Interviewer: The starting design is a 71-residue minibinder: GLSREESRAYFRAANEAIDRRDIREYARLLDEVRRRAAEGAPSPYVRRFVAFLERMYRMARRRYGREARAQ

Its target is 6-pyruvoyltetrahydropterin synthase: MACAASLSTGNALQPLVRESVLRPAGSAVNATSAMFILEKRFPFEASHCLQHHDSKCSRLHGHSYVLVVEVSTEALVTSGPKKGMVMDFDEIAAVVRPLVEKFLDHQHLNETLETDAPTAEYIAYWAYRKLKPSIPCLSAVTVEETATARAIYRPKPLDSLHRIEHDHETSFDHAYGPVS

In silico complex, binder last:
């Protein structure tokens, strides 16, 4: 939303990026669907217990996770000290690090995420929901549970959501409201 | 005291012990972590880490303590 709004306010590089990407070798196509993408990684350690498949005592687990936050836009910042950036990595960290410290790192996720199934998929979804209000250009959240496995939550465009009316969830009004 | 990297190594070892249901090894690791943490004024990070391992220990004991004759 904010990135789209920046586009509409004549963020000069939005048009320039399209044209400079096509670099006018005179024969270049004027339109592109390319995106600039940033990722920032936030390691955390947590425990969880998965109950919904069976209730054996062996379901307690701990993992060293990585939360990966993906921000994307079609345009770069056009002026000022952040010129040429999608978003300042320090700004991403300032939003994400408090969430990780309060809810994820050194936490029992069943309790802090209020679920009996804090899977990597659910953690990614949960984090996306918490971060999106503060990071409008947030495009995905990934949780790496092992070196070889990750879960990605990448929501569909809003116009696709009209077809799925039962995608109803527990309301989280603010990313940090209920726990601050 | 413990560095963040040392803490991650202890956490990894503790997780391996839980995966094997080896409560005795977990307790040994926890005692070592406590000792290392006491080798100076523990930082807020180290205090949270110790408390986290202690909580995991209590949860693991409740779940596996009666099964474990093996360790």
């Amino acid at each position: 939303m904010a990135c789209a709004a920046s586009l509409s306010t004549g963020n000069a590089l939005q048009p320039l990026v399209r044209e400079s990407v096509l670099r006018p070798a005179g024969s270049a196509v004027n339109a592109t669907s390319a995106m600039f993408i940033l990722e920032k990684r936030f390691p955390f350690e947590a425990s969880h217990c998965l109950q919904h498949h069976d209730s054996k005592c062996s379901r307690l687990h701990g993992h060293s996770y990585v939360l990966v936050v993906e921000v994307s836009t079609e345009a770069l910042v056009t002026s000022g000290p952040k010129k040429g950036m999608v978003m300042d990595f320090d700004e991403i960290a300032a939003v994400v690090r408090p969430l990780v410290e309060k809810f994820l790192d050194h936490q029992h996720l069943n309790e802090t995420l209020e679920t009996d199934a804090p899977t990597a998929e659910y953690i990614a979804y949960w984090a996306y929901r918490k971060l999106k209000p503060s990071i409008p250009c947030l495009s995905a959240v990934t949780v790496e549970e092992t070196a070889t496995a990750r879960a990605i939550y990448r929501p569909k465009p809003l116009d696709s959501l009209h077809r799925i009316e039962h995608d109803h969830e527990t309301s989280f009004d603010h990313a940090y409201g209920p726990v601050s | 005291g413990l560095s963040r990297e040392e803490s991650r190594a202890y956490f990894r070892a503790a997780n391996e012990a839980i995966d094997r249901r080896d409560i005795r090894e977990y307790a040994r690791l926890l005692d070592e972590v406590r000792r290392r943490a006491a080798e100076g004024a523990p930082s807020p990070y180290v205090r949270r880490f110790v408390a986290f391992l202690e909580r995991m220990y209590r949860m693991a004991r409740r779940r596996y303590g009666r099964e474990a004759r093996a360790q």

How does the binder sit?

Designer: It lays its first and third helices against the target's strands and loops. From the first, F11 rests on target E45, G62 and H63, N15 hydrogen-bonds to the G62 backbone, and I18 meets L60, while R4 and R8 form salt bridges with D105 and E45. From the third, Y45, F49 and F52 gather around target H106, with M56, M59, R63 and Y64 continuing toward C57. All structures here are modelled, so every effect on binding is a prediction rather than a measurement.

Interviewer: What happens with R48→L and E67→K, both in the binder's third helix?

Designer: The design scores level with the start, which remains the baseline. Position 48 only grazes target H106 as arginine or leucine, and position 67 has no lasting contact with either charge. Binder R4 picks up a salt bridge with target E45, without apparent benefit.

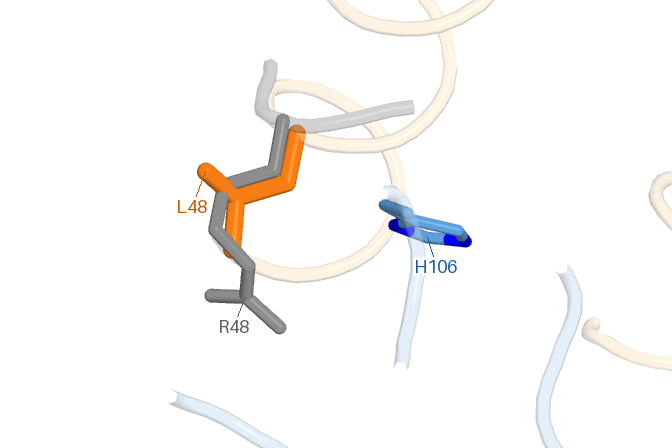
R48→L beside target H106, with the old side chain gray, the new one orange and target residues blue. In every panel, a dashed line is a polar contact in that particular model; the text follows the consensus of the predictions, so the two can differ.

Interviewer: And F11→A with F49→I?

Designer: Predicted affinity is lower, and the model finds no reliable placement for the binder. The replacements remove the ring covering target E45, G62 and H63 and another lying against H106. Lost packing is a plausible cause, though either change could be responsible.

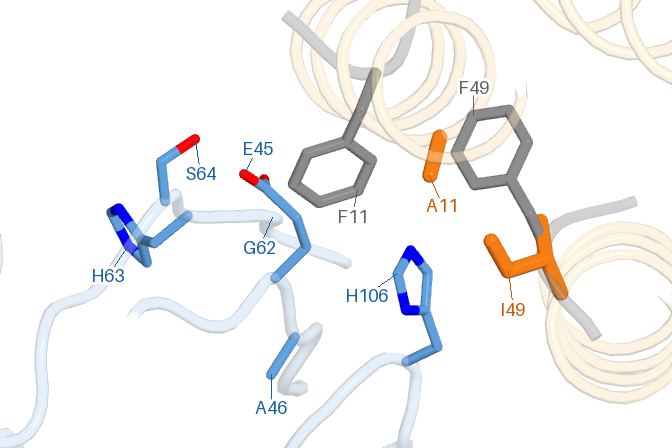
F11→A and F49→I with target E45, A46, G62, H63, S64 and H106.

Interviewer: How about F52→N and Y64→F?

Designer: The modelled interaction is essentially unchanged, so the baseline stays. F52 spans target E45, A46, S47, H106 and Q107, whereas asparagine reaches only H106. Without its hydroxyl, position 64 loses its hydrogen bonds to the C57 and L60 backbones. New contacts may compensate: binder Y45 hydrogen-bonds to target H106, R48 pairs with D105, and R55 leans on H108.

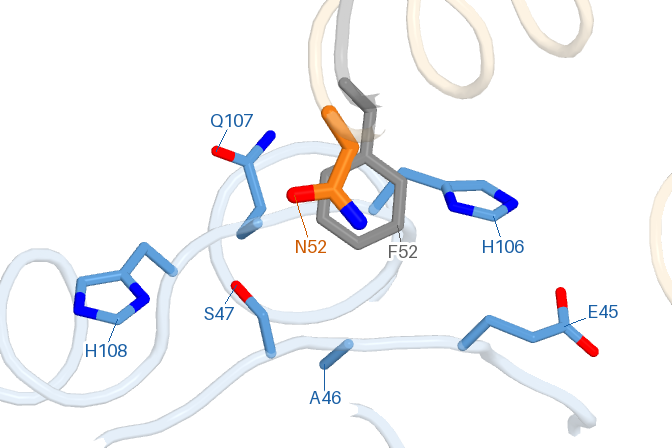
F52→N with target E45, A46, S47, H106, Q107 and H108.

Interviewer: What do P44→R and R55→K do in the third helix?

Designer: The modelled interaction gets stronger, and this design becomes the baseline. Proline has no stable target contact, but R44 forms a salt bridge with target E101. Where R55 merely brushes H108, K55 pairs with E111. Binder R48 also gains a hydrogen bond to the D105 backbone. Matching these acidic helix residues with positive charges probably helps, although the replacements share the credit.

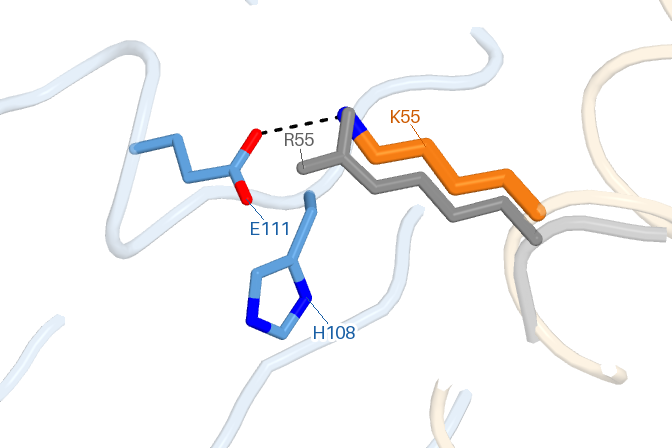
R55→K with target H108 and E111.

Interviewer: Suppose we take I18→P and Y45→K.

Designer: That scores below the baseline. Proline gives up the contact with target L60, and lysine hardly reaches H106, where the tyrosine ring rests. The hydrogen bonds from binder D19 to target H61 and from Y64 to the L60 backbone also disappear. Proline lacks a backbone NH and may additionally distort the first helix.

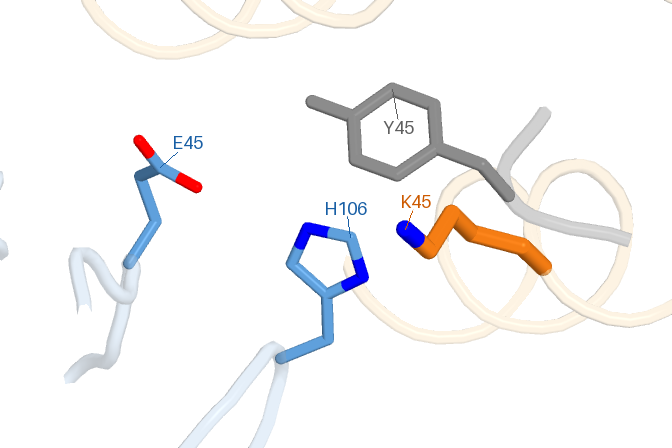
Y45→K with target E45 and H106.

Interviewer: What about F11→Y together with K55→R?

Designer: The pair is computed to be unfavorable. Tyrosine keeps the ring's packing and adds hydrogen bonds to the backbones of target A46 and H63. Arginine trades the E111 salt bridge for a hydrogen bond to the H106 backbone. That trade could be costly, but so could burying a hydroxyl, which must give up its bonds to water.

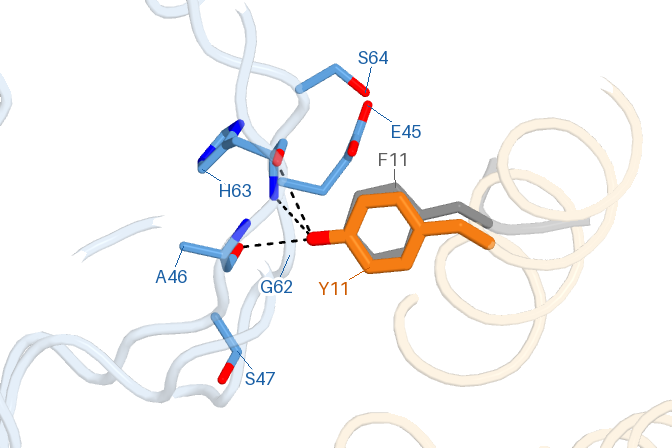
F11→Y with target E45, A46, S47, G62, H63 and S64.

Interviewer: And R4→Y with R48→Q?

Designer: Predicted affinity holds about steady, and neither replacement is kept. In this baseline, position 4 just skims target P43, as does the tyrosine. Glutamine loses R48's hydrogen bonds to the E101 and D105 backbones and only brushes H106, so those bonds seem dispensable here.

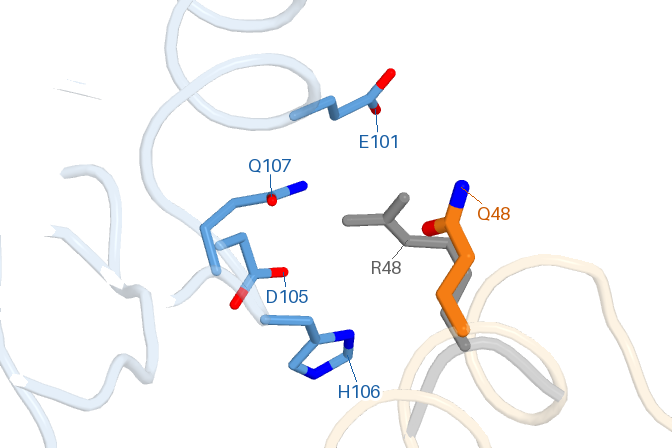
R48→Q with target E101, D105, H106 and Q107.

Interviewer: Where do F49→Q and R63→I leave things?

Designer: Roughly level with the baseline, which stands. Glutamine still lies against target H106 and adds hydrogen bonds to it and to E45. Isoleucine extends position 63's contact from S58 to C57. Binder Y45 gains a hydrogen bond to target E45, while F52 loses touch with that residue. Position 49 can apparently accommodate a polar side chain.

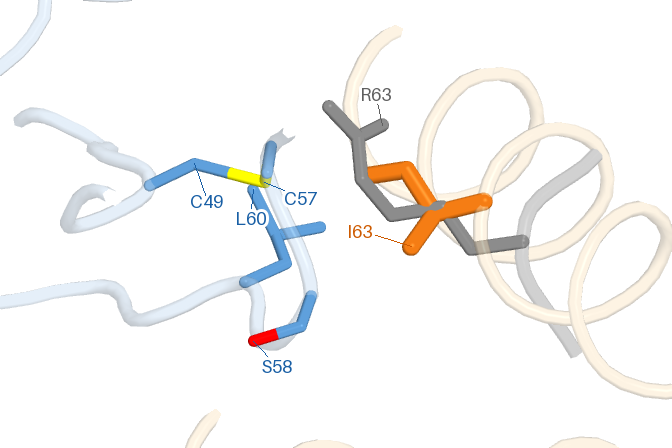
R63→I with target C49, C57, S58 and L60.

Interviewer: What if R4→Y comes with I18→F, both on the first helix?

Designer: That design is less likely to bind, by the model. Y4 again skims target P43, and phenylalanine rests on L60 as isoleucine does. Since R4→Y also appears in a neutral pair, the bulkier residue at 18 is the likelier cause, but the contacts don't show why.

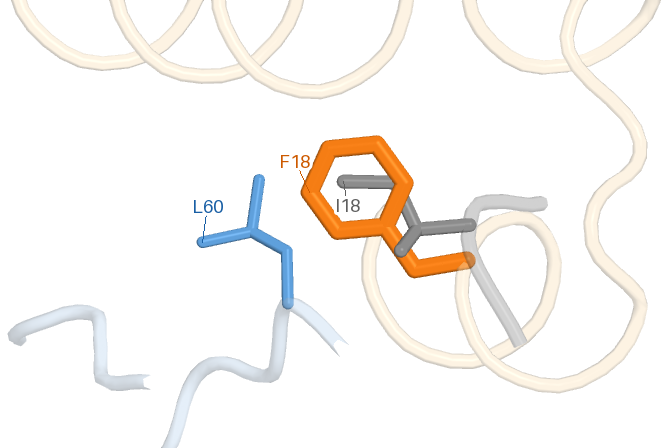
I18→F beside target L60.

Interviewer: How do F52→S and M59→S fare?

Designer: Predicted affinity is much lower, with no trustworthy bound arrangement. Small polar serines replace both the ring spanning target E45 to S47, H106 and Q107 and the methionine bridging L60 and H108. Because a design with asparagine at 52 holds level, losing the ring alone may not explain it. Stripping both patches together may be too much.

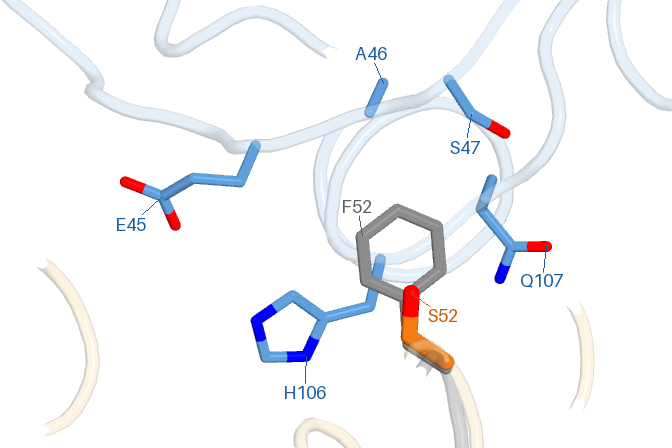
F52→S, laid onto the earlier design's pose, with target E45, A46, S47, H106 and Q107.

Interviewer: And F11→L alongside I18→A?

Designer: The design scores about the same, so the baseline is retained. Leucine keeps target G62 and H63 and exchanges E45 for S64, while alanine scarcely reaches L60. The interface readjusts: binder N15 and D19 settle against target H61, N15 leaves G62, Y45 swaps packing on H106 for a hydrogen bond to E45, and R44 loses E101. These gains and losses may cancel.

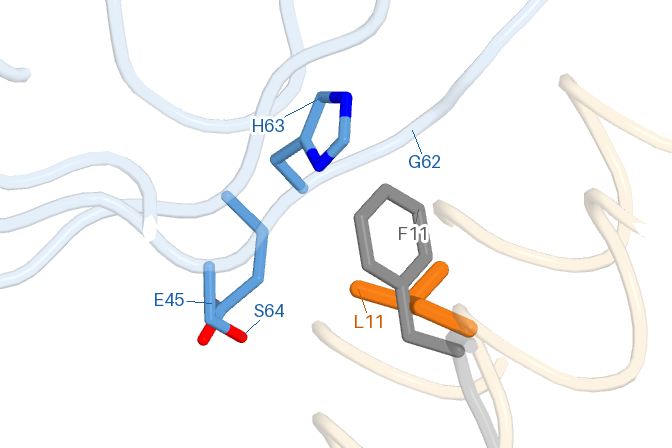
F11→L, with the old binder laid onto the new pose, near target E45, G62, H63 and S64.

Interviewer: What does F11→Y do when paired with A60→E?

Designer: The modelled interaction gets weaker. Tyrosine again adds hydrogen bonds to the target A46 and H63 backbones. Binder position 60, in the third helix, stays at the fringe of target L60, and Y64 loses its bond to that residue's backbone. Both designs with Y11 fall below the baseline, suggesting that the hydroxyl doesn't pay its way, though neither isolates it.

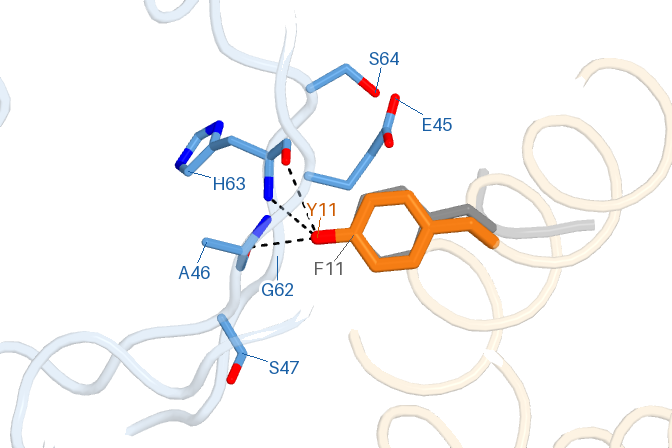
F11→Y among target E45, A46, S47, G62, H63 and S64.

Interviewer: How about A13→R with F49→Q?

Designer: It scores below the baseline. Position 13, on the first helix, makes no lasting target contact either way. Q49 lies against target H106 and hydrogen-bonds to E45, which binder F52 again leaves. Unlike in its earlier pairing, the glutamine has no hydrogen bond to H106, but the contacts offer no firm explanation.

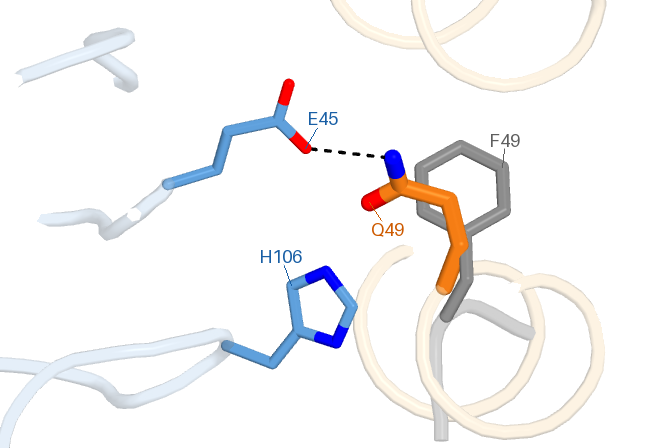
F49→Q with target E45 and H106.

Interviewer: What comes of N15→S and F49→K?

Designer: Predicted affinity is higher, making this the new baseline. Serine preserves asparagine's packing and backbone hydrogen bond at target G62. Lysine keeps the contact with H106 and adds a salt bridge to E45, although binder F52 no longer touches E45. Lysine's hydrocarbon stem and charged tip suit a spot between a histidine ring and a carboxylate. That is the likelier source of the gain, but serine may contribute.

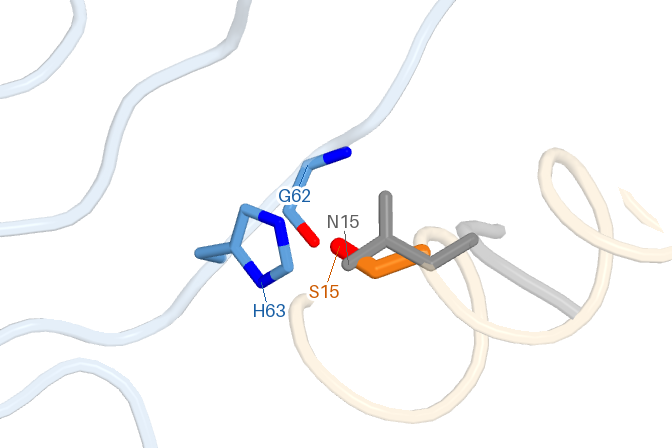
N15→S with target G62 and H63.

Interviewer: And F11→I with F52→Y?

Designer: The design is far less likely to bind, by the model, and has no dependable placement. Isoleucine branches near the backbone and may fit poorly over target E45, G62 and H63. Tyrosine adds a hydroxyl to the ring that meets A46, S47, H106 and Q107, possibly crowding it. Their effects can't be separated.

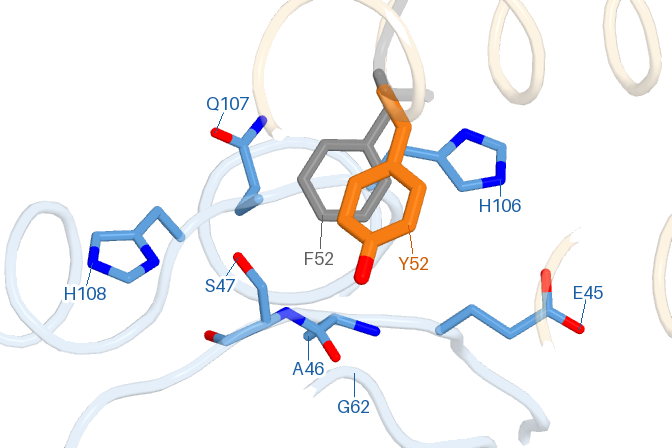
F52→Y with target E45, A46, S47, G62, H106, Q107 and H108.

Interviewer: What about R8→K and K49→L?

Designer: They are computed to be strongly unfavorable. Position 8 is by now only marginally in touch with target E45, and lysine does no more. Leucine still rests on H106 and makes a hydrogen bond to it involving the backbone, but the E45 salt bridge is gone. That points to the charge at 49 mattering, without clearing R8→K.

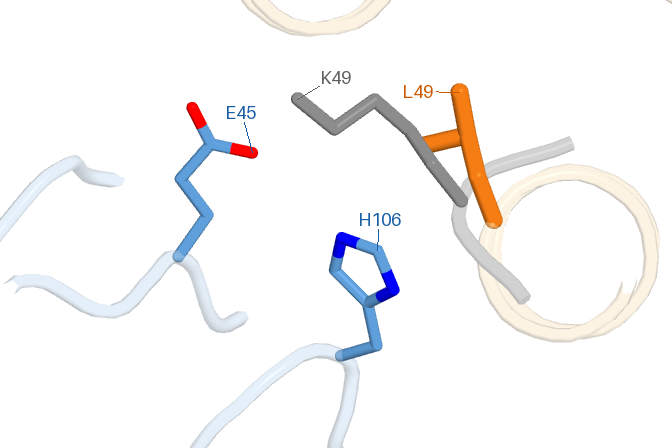
K49→L with target E45 and H106.

Interviewer: Suppose F11→L is combined with Y64→M.

Designer: The modelled interaction gets much weaker. Leucine keeps target E45, G62 and H63, but methionine cannot reproduce tyrosine's hydrogen bond to the L60 backbone. Binder R8 gains contact with target S64, while S15 loses its packing on G62, R48 its packing on E101, and D19 its bond to H61. Leucine at 11 and loss of the hydroxyl at 64 each appear in neutral designs, so this wider loosening may depend on the combination.

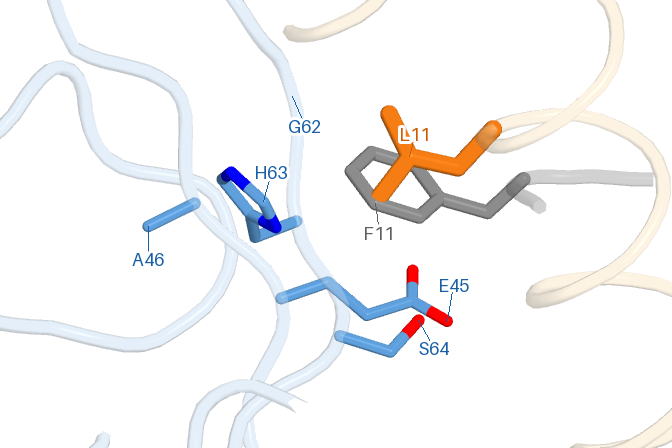
F11→L with target E45, A46, G62, H63 and S64.

Interviewer: And I23→L with K55→R?

Designer: Predicted affinity barely moves, and the baseline stays. Position 23, on the second helix, has no steady contact with the target. This time arginine keeps the salt bridge to target E111, so either positive residue seems able to serve at 55.

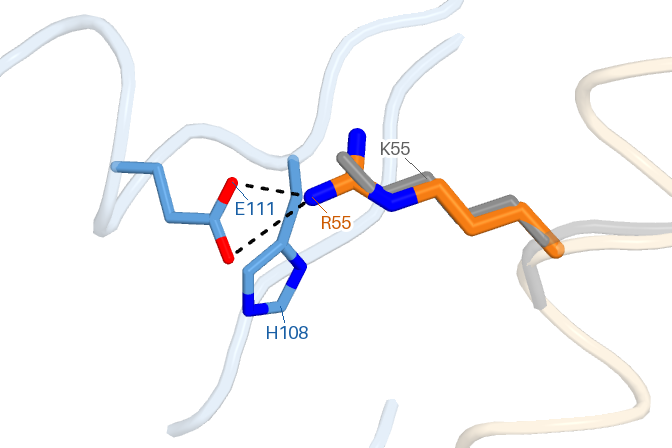
K55→R with target H108 and E111.

Interviewer: Which design comes out best overall?

Designer: The one carrying N15→S, P44→R, F49→K and R55→K. It scores far above the start, with a confidently modelled interface: GLSREESRAYFRAASEAIDRRDIREYARLLDEVRRRAAEGAPSRYVRRKVAFLEKMYRMARRRYGREARAQ

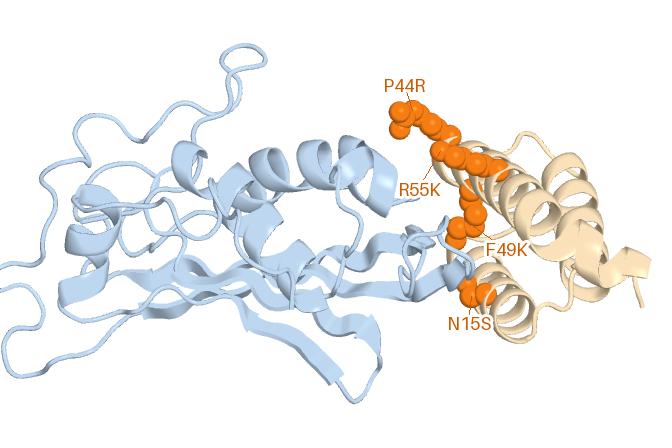
The whole final complex, with the target pale blue, the binder pale orange and side chains that differ from the start as orange spheres.

Interviewer: What does this target want from a binder?

Designer: The predictions favor a nonpolar center bordered by positive charges. Binder F11 covers target E45, G62 and H63, F52 spans A46, S47, H106 and Q107, and Y45 also rests on H106. Aliphatic I18, M56 and M59 meet L60, S47 and H108. Around them, long basic side chains answer the target's acids: R44 at E101, R48 at E101 and D105, K49 at E45, and lysine or arginine at 55 facing E111. Of these, R48 looks replaceable. Hydrogen bonds from S15, D19 and Y64 hold the target's stretch from L60 to G62.

Since the replacements come in pairs, the cautions are tentative. The predictions argue against alanine, isoleucine or tyrosine at 11, proline or phenylalanine at 18, tyrosine at 52, serines at both 52 and 59, leucine in place of K49, and methionine at 64 alongside leucine at 11. Extra hydrogen bonds alone are no guarantee of higher predicted affinity, and the favored designs add complementary charges while keeping the central packing.